Nanobody variants against a bacterial large polyvalent protein-associated domain-containing protein

The target was a bacterial large polyvalent protein-associated domain-containing protein, possibly a single domain of it.

Target sequence: MTINQYEQYIQEKGWDDRFRYMLLDRMRADCDYFLGNGQIYGNHLWAENVADQIGYMKALWESFPEDGKPEWLTMEQILNYEQEMLALLAANSGSKD

Starting nanobody (VHH), numbered sequentially along the chain: EVQLVESGGGLVQPGGSLTLSCAASGSISDFNKVAWYRQAPGKKRELVAGILVLGRTSYMDSVKGRFTISRDNAKNSVYLQMNSLRAEDTAVYYCAARGIAATDFDYWGQGTLVTVSS

In silico complex, binder last:
Amino acid sequence: MTINQYEQYIQEKGWDDRFRYMLLDRMRADCDYFLGNGQIYGNHLWAENVADQIGYMKALWESFPEDGKPEWLTMEQILNYEQEMLALLAANSGSKD
Amino acid sequence: EVQLVESGGGLVQPGGSLTLSCAASGSISDFNKVAWYRQAPGKKRELVAGILVLGRTSYMDSVKGRFTISRDNAKNSVYLQMNSLRAEDTAVYYCAARGIAATDFDYWGQGTLVTVSS
Repeated sequence: MTINQYEQYIQEKGWDDRFRYMLLDRMRADCDYFLGNGQIYGNHLWAENVADQIGYMKALWESFPEDGKPEWLTMEQILNYEQEMLALLAANSGSKD
Repeated sequence: EVQLVESGGGLVQPGGSLTLSCAASGSISDFNKVAWYRQAPGKKRELVAGILVLGRTSYMDSVKGRFTISRDNAKNSVYLQMNSLRAEDTAVYYCAARGIAATDFDYWGQGTLVTVSS
């Protein structure tokens, strides 16, 4: 799975900046919930799957021009979410996505 | 306003098959998930199967291997192929859709009755 399919989807939808900021913030909050106490309830993620969730978040973040990146989320933080969420899944080996 | 219309329900013997269809009046790409729910008399409505915008599918445990959800973007429709039907599959089946940013399913069809009886 590559971020290109997620980028294509985001580009095809043509959402304005306000909607894309809102959706990205919602996806970030879903990740916080997953890591804090909801990891056994993977269906709380917008994408209902860690790999897809991270893929959409990267594509949304990249869709903003450099001077329009959200102040509240960096690519480094998205990569940290990915690493921690995948590690949590591996630790629970019996979890279903 | 988006409307969902189910079809394909009916009476079938145990072990038989049915295909349910859900036709949308708007584009199904405007939803992040389309799902089939079912409800038998006196029971809670339950999620049977779902399909996400990029095609990932999910199923309740009791229907895995017997039911298949699919999507046809050209026909703006979602399908539930039901094989090896059992009496406990008897229910009203509902198509439901969740908007891109929605938390809950806000769009529901009227339902189609499936009866599995010998």

All structures and effects on binding described here were predicted by computation, not measured in a laboratory.

1. The binder with L52V was predicted to bind far less tightly than the starting design, which served as the initial baseline. In CDR2 of the binder, L52 had rested against target E48, and with valine there the complex could not be modelled with confidence. Valine is shorter and branches closer to the backbone, so it may have been unable to reach the same surface. The mutation was not kept.

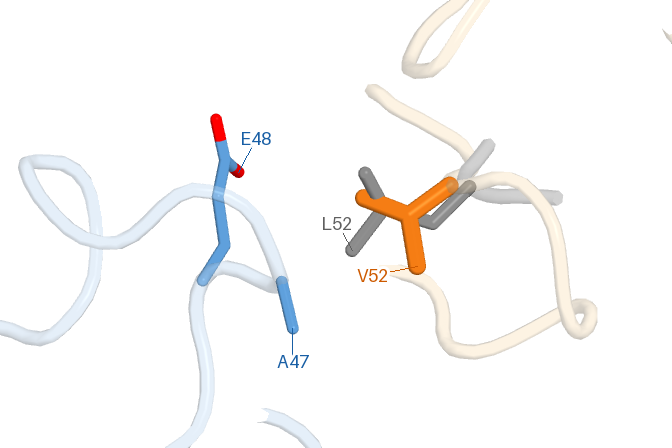
L52V near target A47 and E48, with the old side chain in gray, the new one in orange and target residues in blue. In every panel, a dashed line is a polar contact in that particular model; the text goes by what most predictions agree on, which may be fewer bonds.

2. For T103R, in CDR3, the predicted outcome was a gain of affinity. The threonine had only grazed target R26, whereas the arginine lay against it and formed a salt bridge with target D30. That ion pair apparently outweighed both the nearby positive charge of R26 and the loss of a contact between binder A101 and target M22. This design became the baseline.

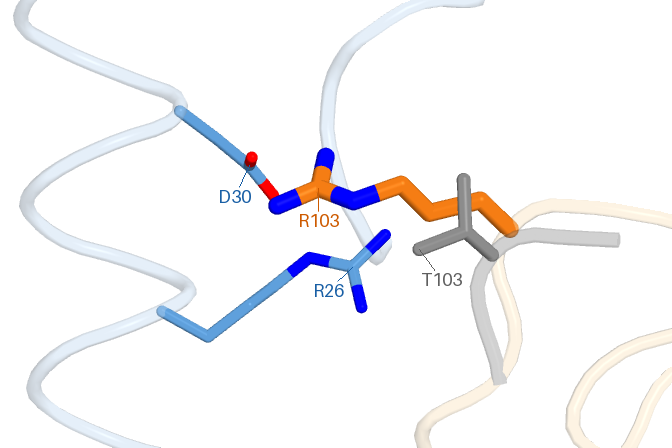
T103R with target R26 and D30.

3. With L54V, the modelled association was strongly disfavored relative to the baseline. Binder L54, in CDR2, had bridged the helical target residues Q5, Y6 and Y56, but valine reached only Y56. A new hydrogen bond from binder N32 to the backbone of target W46 did not compensate, suggesting that coverage of this largely aromatic patch mattered more. Leucine was retained.

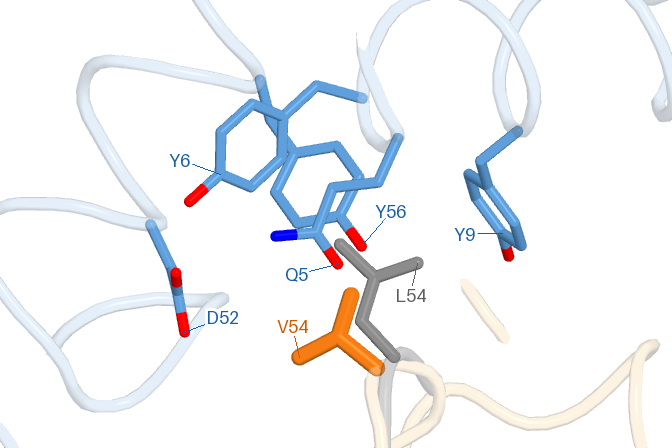
L54V among target Q5, Y6, Y9, D52 and Y56.

4. The R103Q design was expected to bind less tightly than the baseline. Glutamine lost the salt bridge to target D30 and made only marginal contact with target R26. A neutral side chain avoids repulsion from R26, but that relief seemed to be worth less than arginine's charge pairing and reach. R103 stayed.

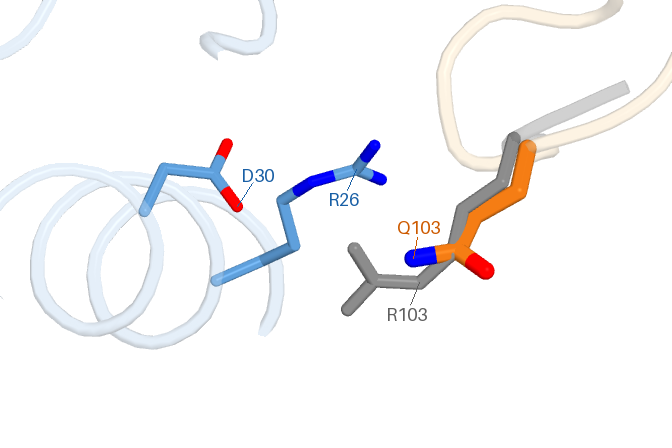
R103Q beside target R26 and D30.

5. For R98Y+I100M, both in CDR3, the prediction was a large loss of affinity. In the baseline, binder R98 formed a salt bridge with target E48, while I100 nestled against target W15 and F19 and hydrogen-bonded through its backbone to target W46. The variant had no reliable placement on the target. Removing the charge or reshaping the hydrophobic side chain could each have been responsible, and neither mutation was carried forward.

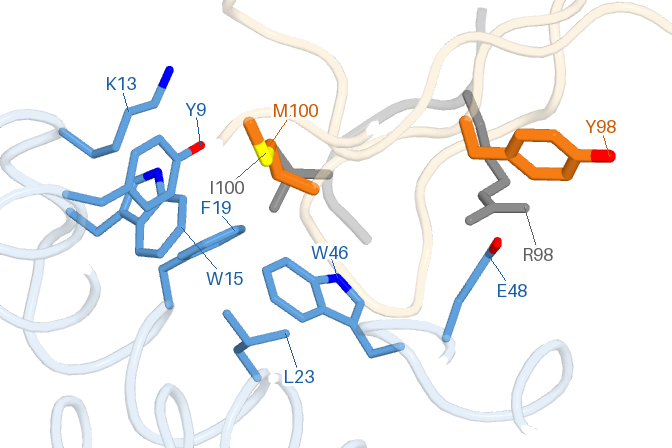
R98Y+I100M with target residues including W15, F19, W46 and E48.

6. For the binder carrying N32Q, in CDR1, the computed association was on par with the baseline. Glutamine preserved the contact that asparagine had made with target W46 and added a hydrogen bond to its backbone. The extra bond brought no evident benefit, perhaps because polar groups give up bonds to water in forming it. The baseline was unchanged.

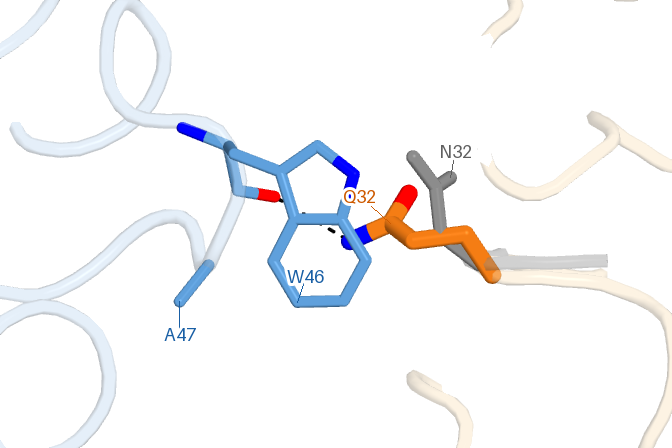
N32Q next to target W46 and A47.

7. The binder with L54V+R98T was predicted to hold the target far more weakly than the baseline did. V54 touched target Y9, W46 and Y56 but lacked leucine's contacts with Q5 and Y6. T98 gave up the salt bridge to target E48 and found no lasting partner. Elsewhere, binder L52 gained contact with target A47 and binder R56 with target E48, while binder D30 lost its salt bridge to target K13. Because L54V alone had already caused a large predicted loss, the cost of R98T could not be judged. Both were dropped.

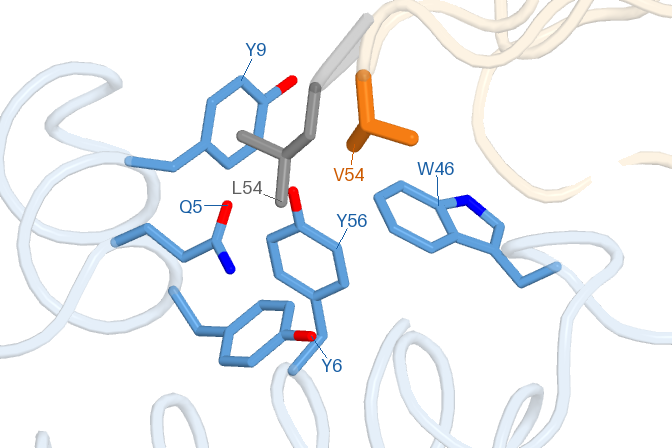
The L54V mutation of this design, with target Q5, Y6, Y9, W46 and Y56.

8. For V53F+I100V, the computed outcome was a steep fall in affinity. Binder V53, in CDR2, had contacted target Y9, and I100 had covered target W15 and F19. The new complex was too uncertain for its contacts to be read. Phenylalanine may have crowded Y9, or the smaller valine may have left a gap by the aromatic pair, but these possibilities were not separated. The baseline stood.

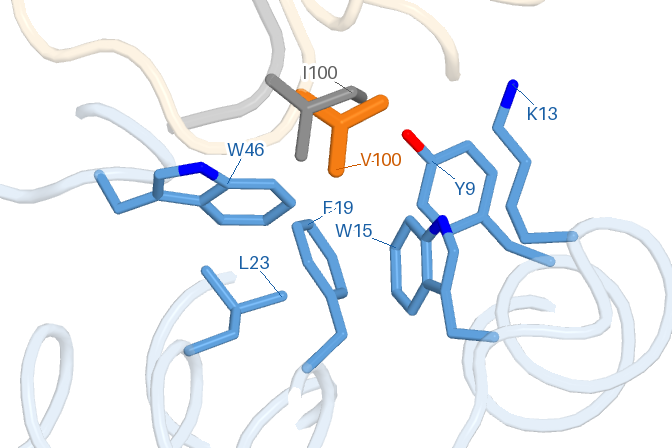
The I100V mutation, with target residues including W15, F19, L23 and W46.

9. With A101G, in CDR3, association was predicted to be much less favorable than in the baseline. The backbone of alanine had hydrogen-bonded to target R26, whereas glycine merely brushed that residue. Glycine offers the same backbone groups, so the likelier cause was indirect: removing the methyl group may have loosened the loop conformation that positioned the bond. Alanine was kept.

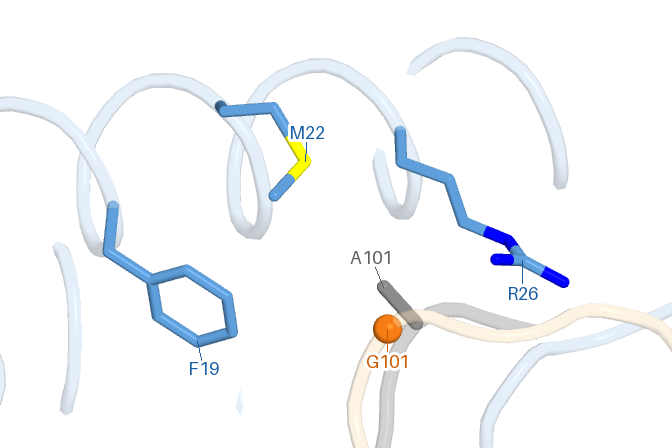
A101G with target F19, M22 and R26.

10. The L52D design was expected to bind far less tightly than the baseline. It replaced the leucine lying against target E48 and yielded no dependable bound arrangement. A carboxylate here would probably be repelled by E48. Neutral valine had also fared badly, however, so the loss of leucine's length and nonpolar surface may have been sufficient. The mutation was discarded.

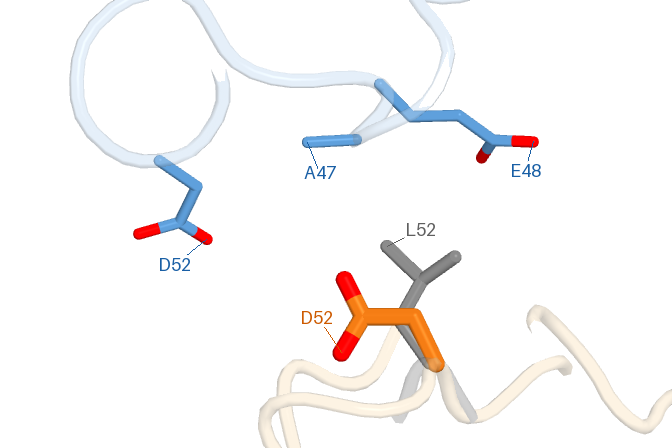
L52D laid onto the earlier design's pose, with target A47, E48 and D52.

11. For R56N+R103W, a large loss of affinity was predicted. Binder R56, in CDR2, had lain against target N49, hydrogen-bonded to it and formed a salt bridge with target D52, while R103 had paired with target D30. The variant could not be positioned with confidence. Neither replacement carries a charge, so the removal of both ion pairs was a plausible cause, although their shares were unknown. Both arginines were retained.

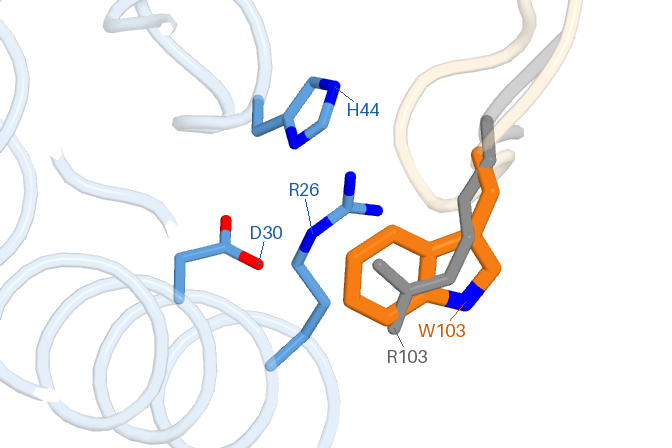
The R103W mutation, with target R26, D30 and H44.

12. For the binder carrying A102G+R103H, both in CDR3, the modelled association was disfavored relative to the baseline. G102 made a backbone hydrogen bond to target R26, which alanine had scarcely reached. H103 remained against R26 but formed no salt bridge with target D30. The result resembled that of R103Q and was consistent with a benefit from the ion pair, though the glycine may also have contributed. The pair was not adopted.

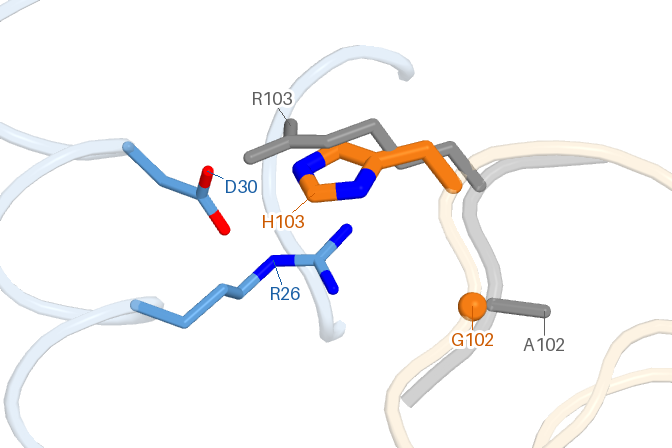
A102G+R103H near target R26 and D30.

13. The binder with L52G+R103Y was predicted to bind much more weakly than the baseline. Glycine removed the side chain that had met target E48, and tyrosine removed the charge that had paired with target D30. No trustworthy complex emerged. The earlier mutations at binder position 52 suggested that L52G could account for this, but its effect was not isolated. Neither change was kept.

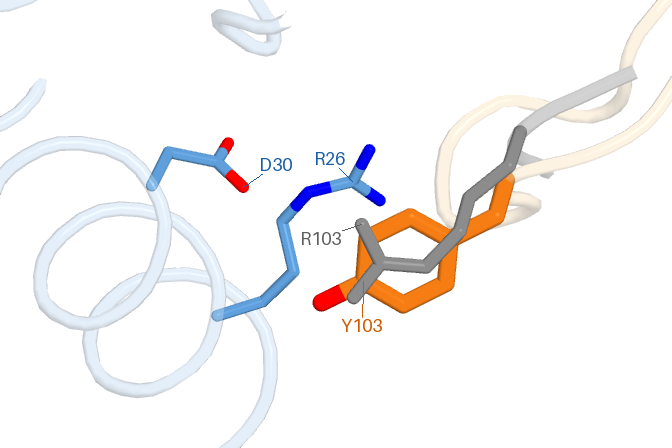
The R103Y mutation, with target R26 and D30.

14. For N32F+V53P, the predicted outcome was a gain of affinity. Where binder N32 had contacted only target W46, phenylalanine spread across W46, A47, E48 and Y56, and P53 preserved valine's contact with target Y9. In CDR3, binder R98 gained a hydrogen bond to the backbone of target W46 while coming near the like charge of target R26, and the backbone of binder A102 bonded to R26. The salt bridge between binder D30 and target K13 was lost. Broader aromatic packing and a stiffer CDR2 were both plausible explanations, and neither mutation could be credited alone. This design, which retained T103R, became the baseline.

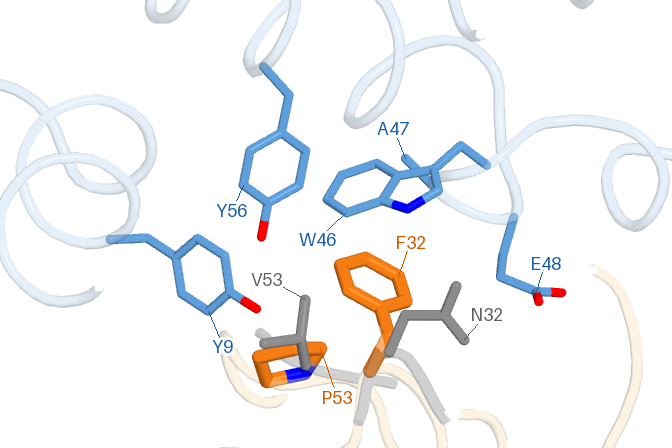
N32F+V53P with target Y9, W46, A47, E48 and Y56.

15. With L54D+R103F, the computed association was strongly disfavored relative to the new baseline. There, binder L54 contacted target Q5, Y6, Y9 and Y56, and R103 still paired with target D30. The variant's position on the target was unresolved. Burying a carboxylate among tyrosine rings would probably be costly, and phenylalanine cannot form a salt bridge, so both mutations may have contributed. They were set aside.

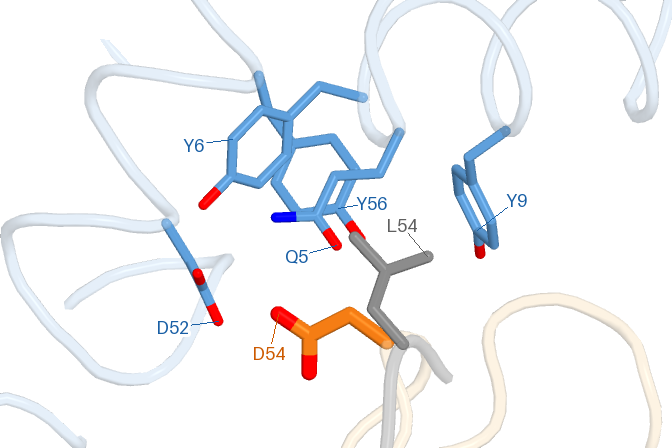
The L54D mutation laid onto the earlier design's pose, with target Q5, Y6, Y9, D52 and Y56.

16. The V34L+G99S design was expected to bind about as tightly as the baseline. Neither binder position 34, in CDR1, nor position 99, in CDR3, made persistent contact with the target before or after mutation, which may explain the tolerance. Neighboring I100 gained a contact with target K13 without a discernible advantage. The baseline was retained.

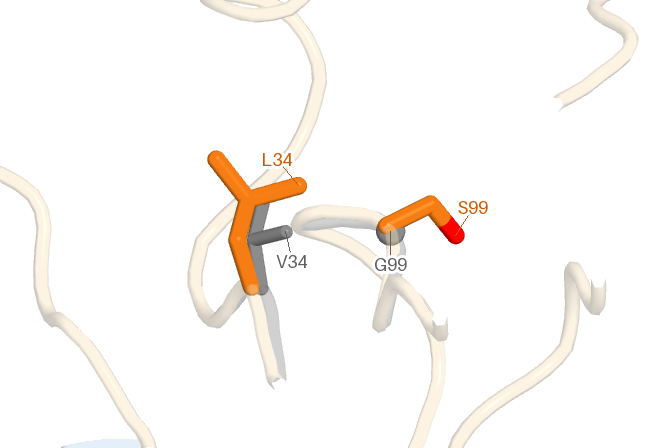
V34L+G99S, with no target residue near enough to be drawn.

17. For L54K, the modelled outcome was a large loss of affinity. Leucine had fitted among target Q5, Y6, Y9 and Y56, whereas the lysine variant gave no convincing binding mode. Although lysine has a long aliphatic stem, its charged tip is costly to remove from water and probably suited this patch poorly. The mutation was rejected.

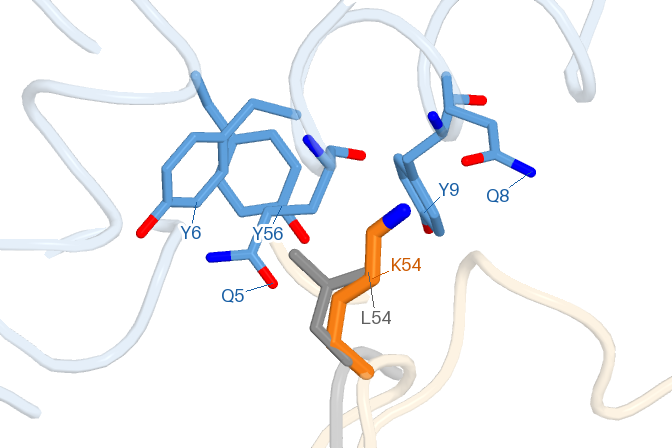
L54K laid onto the earlier design's pose, with target Q5, Y6, Q8, Y9 and Y56.

18. For the binder carrying L54F, association was predicted to be far less favorable than in the baseline. Phenylalanine kept the contacts with target Q5, Y6 and Y9 but lost Y56, and binder F32 no longer met target E48. Taken with L54V, this suggested that hydrophobicity was not enough and that the site depended on leucine's size and shape. L54 remained.

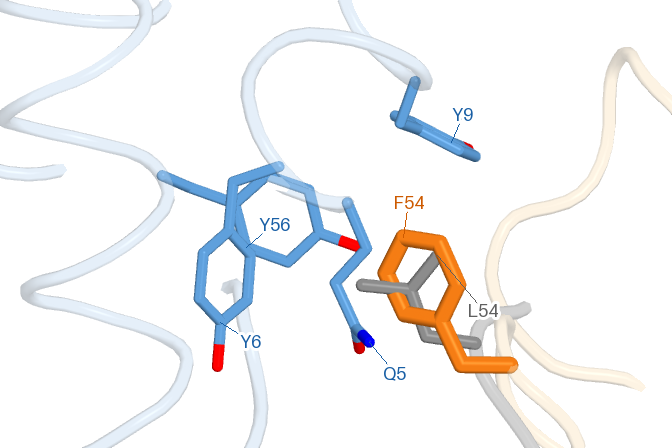
L54F among target Q5, Y6, Y9 and Y56.

The best design overall was design 14, which carried N32F+V53P+T103R. Its interface was modelled with confidence, and it was predicted to bind far more tightly than the starting nanobody.

Final sequence: EVQLVESGGGLVQPGGSLTLSCAASGSISDFFKVAWYRQAPGKKRELVAGILPLGRTSYMDSVKGRFTISRDNAKNSVYLQMNSLRAEDTAVYYCAARGIAARDFDYWGQGTLVTVSS

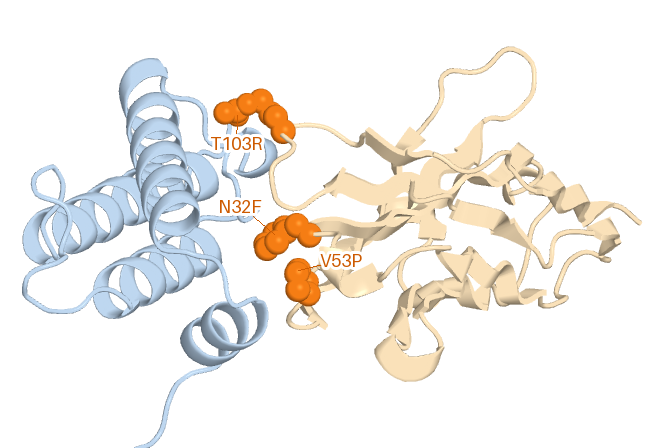
The whole final complex, with the target in pale blue, the binder in pale orange and the side chains that differ from the start as orange spheres.

The predictions favored a binder with closely fitted nonpolar side chains in CDR2: leucine at position 54 against target Q5, Y6, Y9 and Y56, and leucine at 52 against target E48. Phenylalanine at binder position 32, covering the target's W46 to E48 loop and Y56, was favored together with proline at 53 beside target Y9. In CDR3, the best design placed isoleucine at 100 against target W15 and F19, and alanine at 101 where its backbone could bond to target R26.

Alongside these contacts, the predictions favored long, positively charged side chains facing the target's acidic residues. The clearest case was binder R103 with target D30, despite the adjacent target R26. The best design also paired binder R56 with target D52, and binder K33 and R98 with target E48. Support for these was less direct, since K33 was never varied and R56 and R98, like I100, were changed only in combination.

The changes to avoid, by these predictions, were a shorter or acidic residue at binder position 52, a smaller, aromatic or charged residue at 54, glycine at 101, and loss of the positive charge at 103. An added hydrogen bond at 32, or modest changes at the noncontacting positions 34 and 99, offered no predicted gain.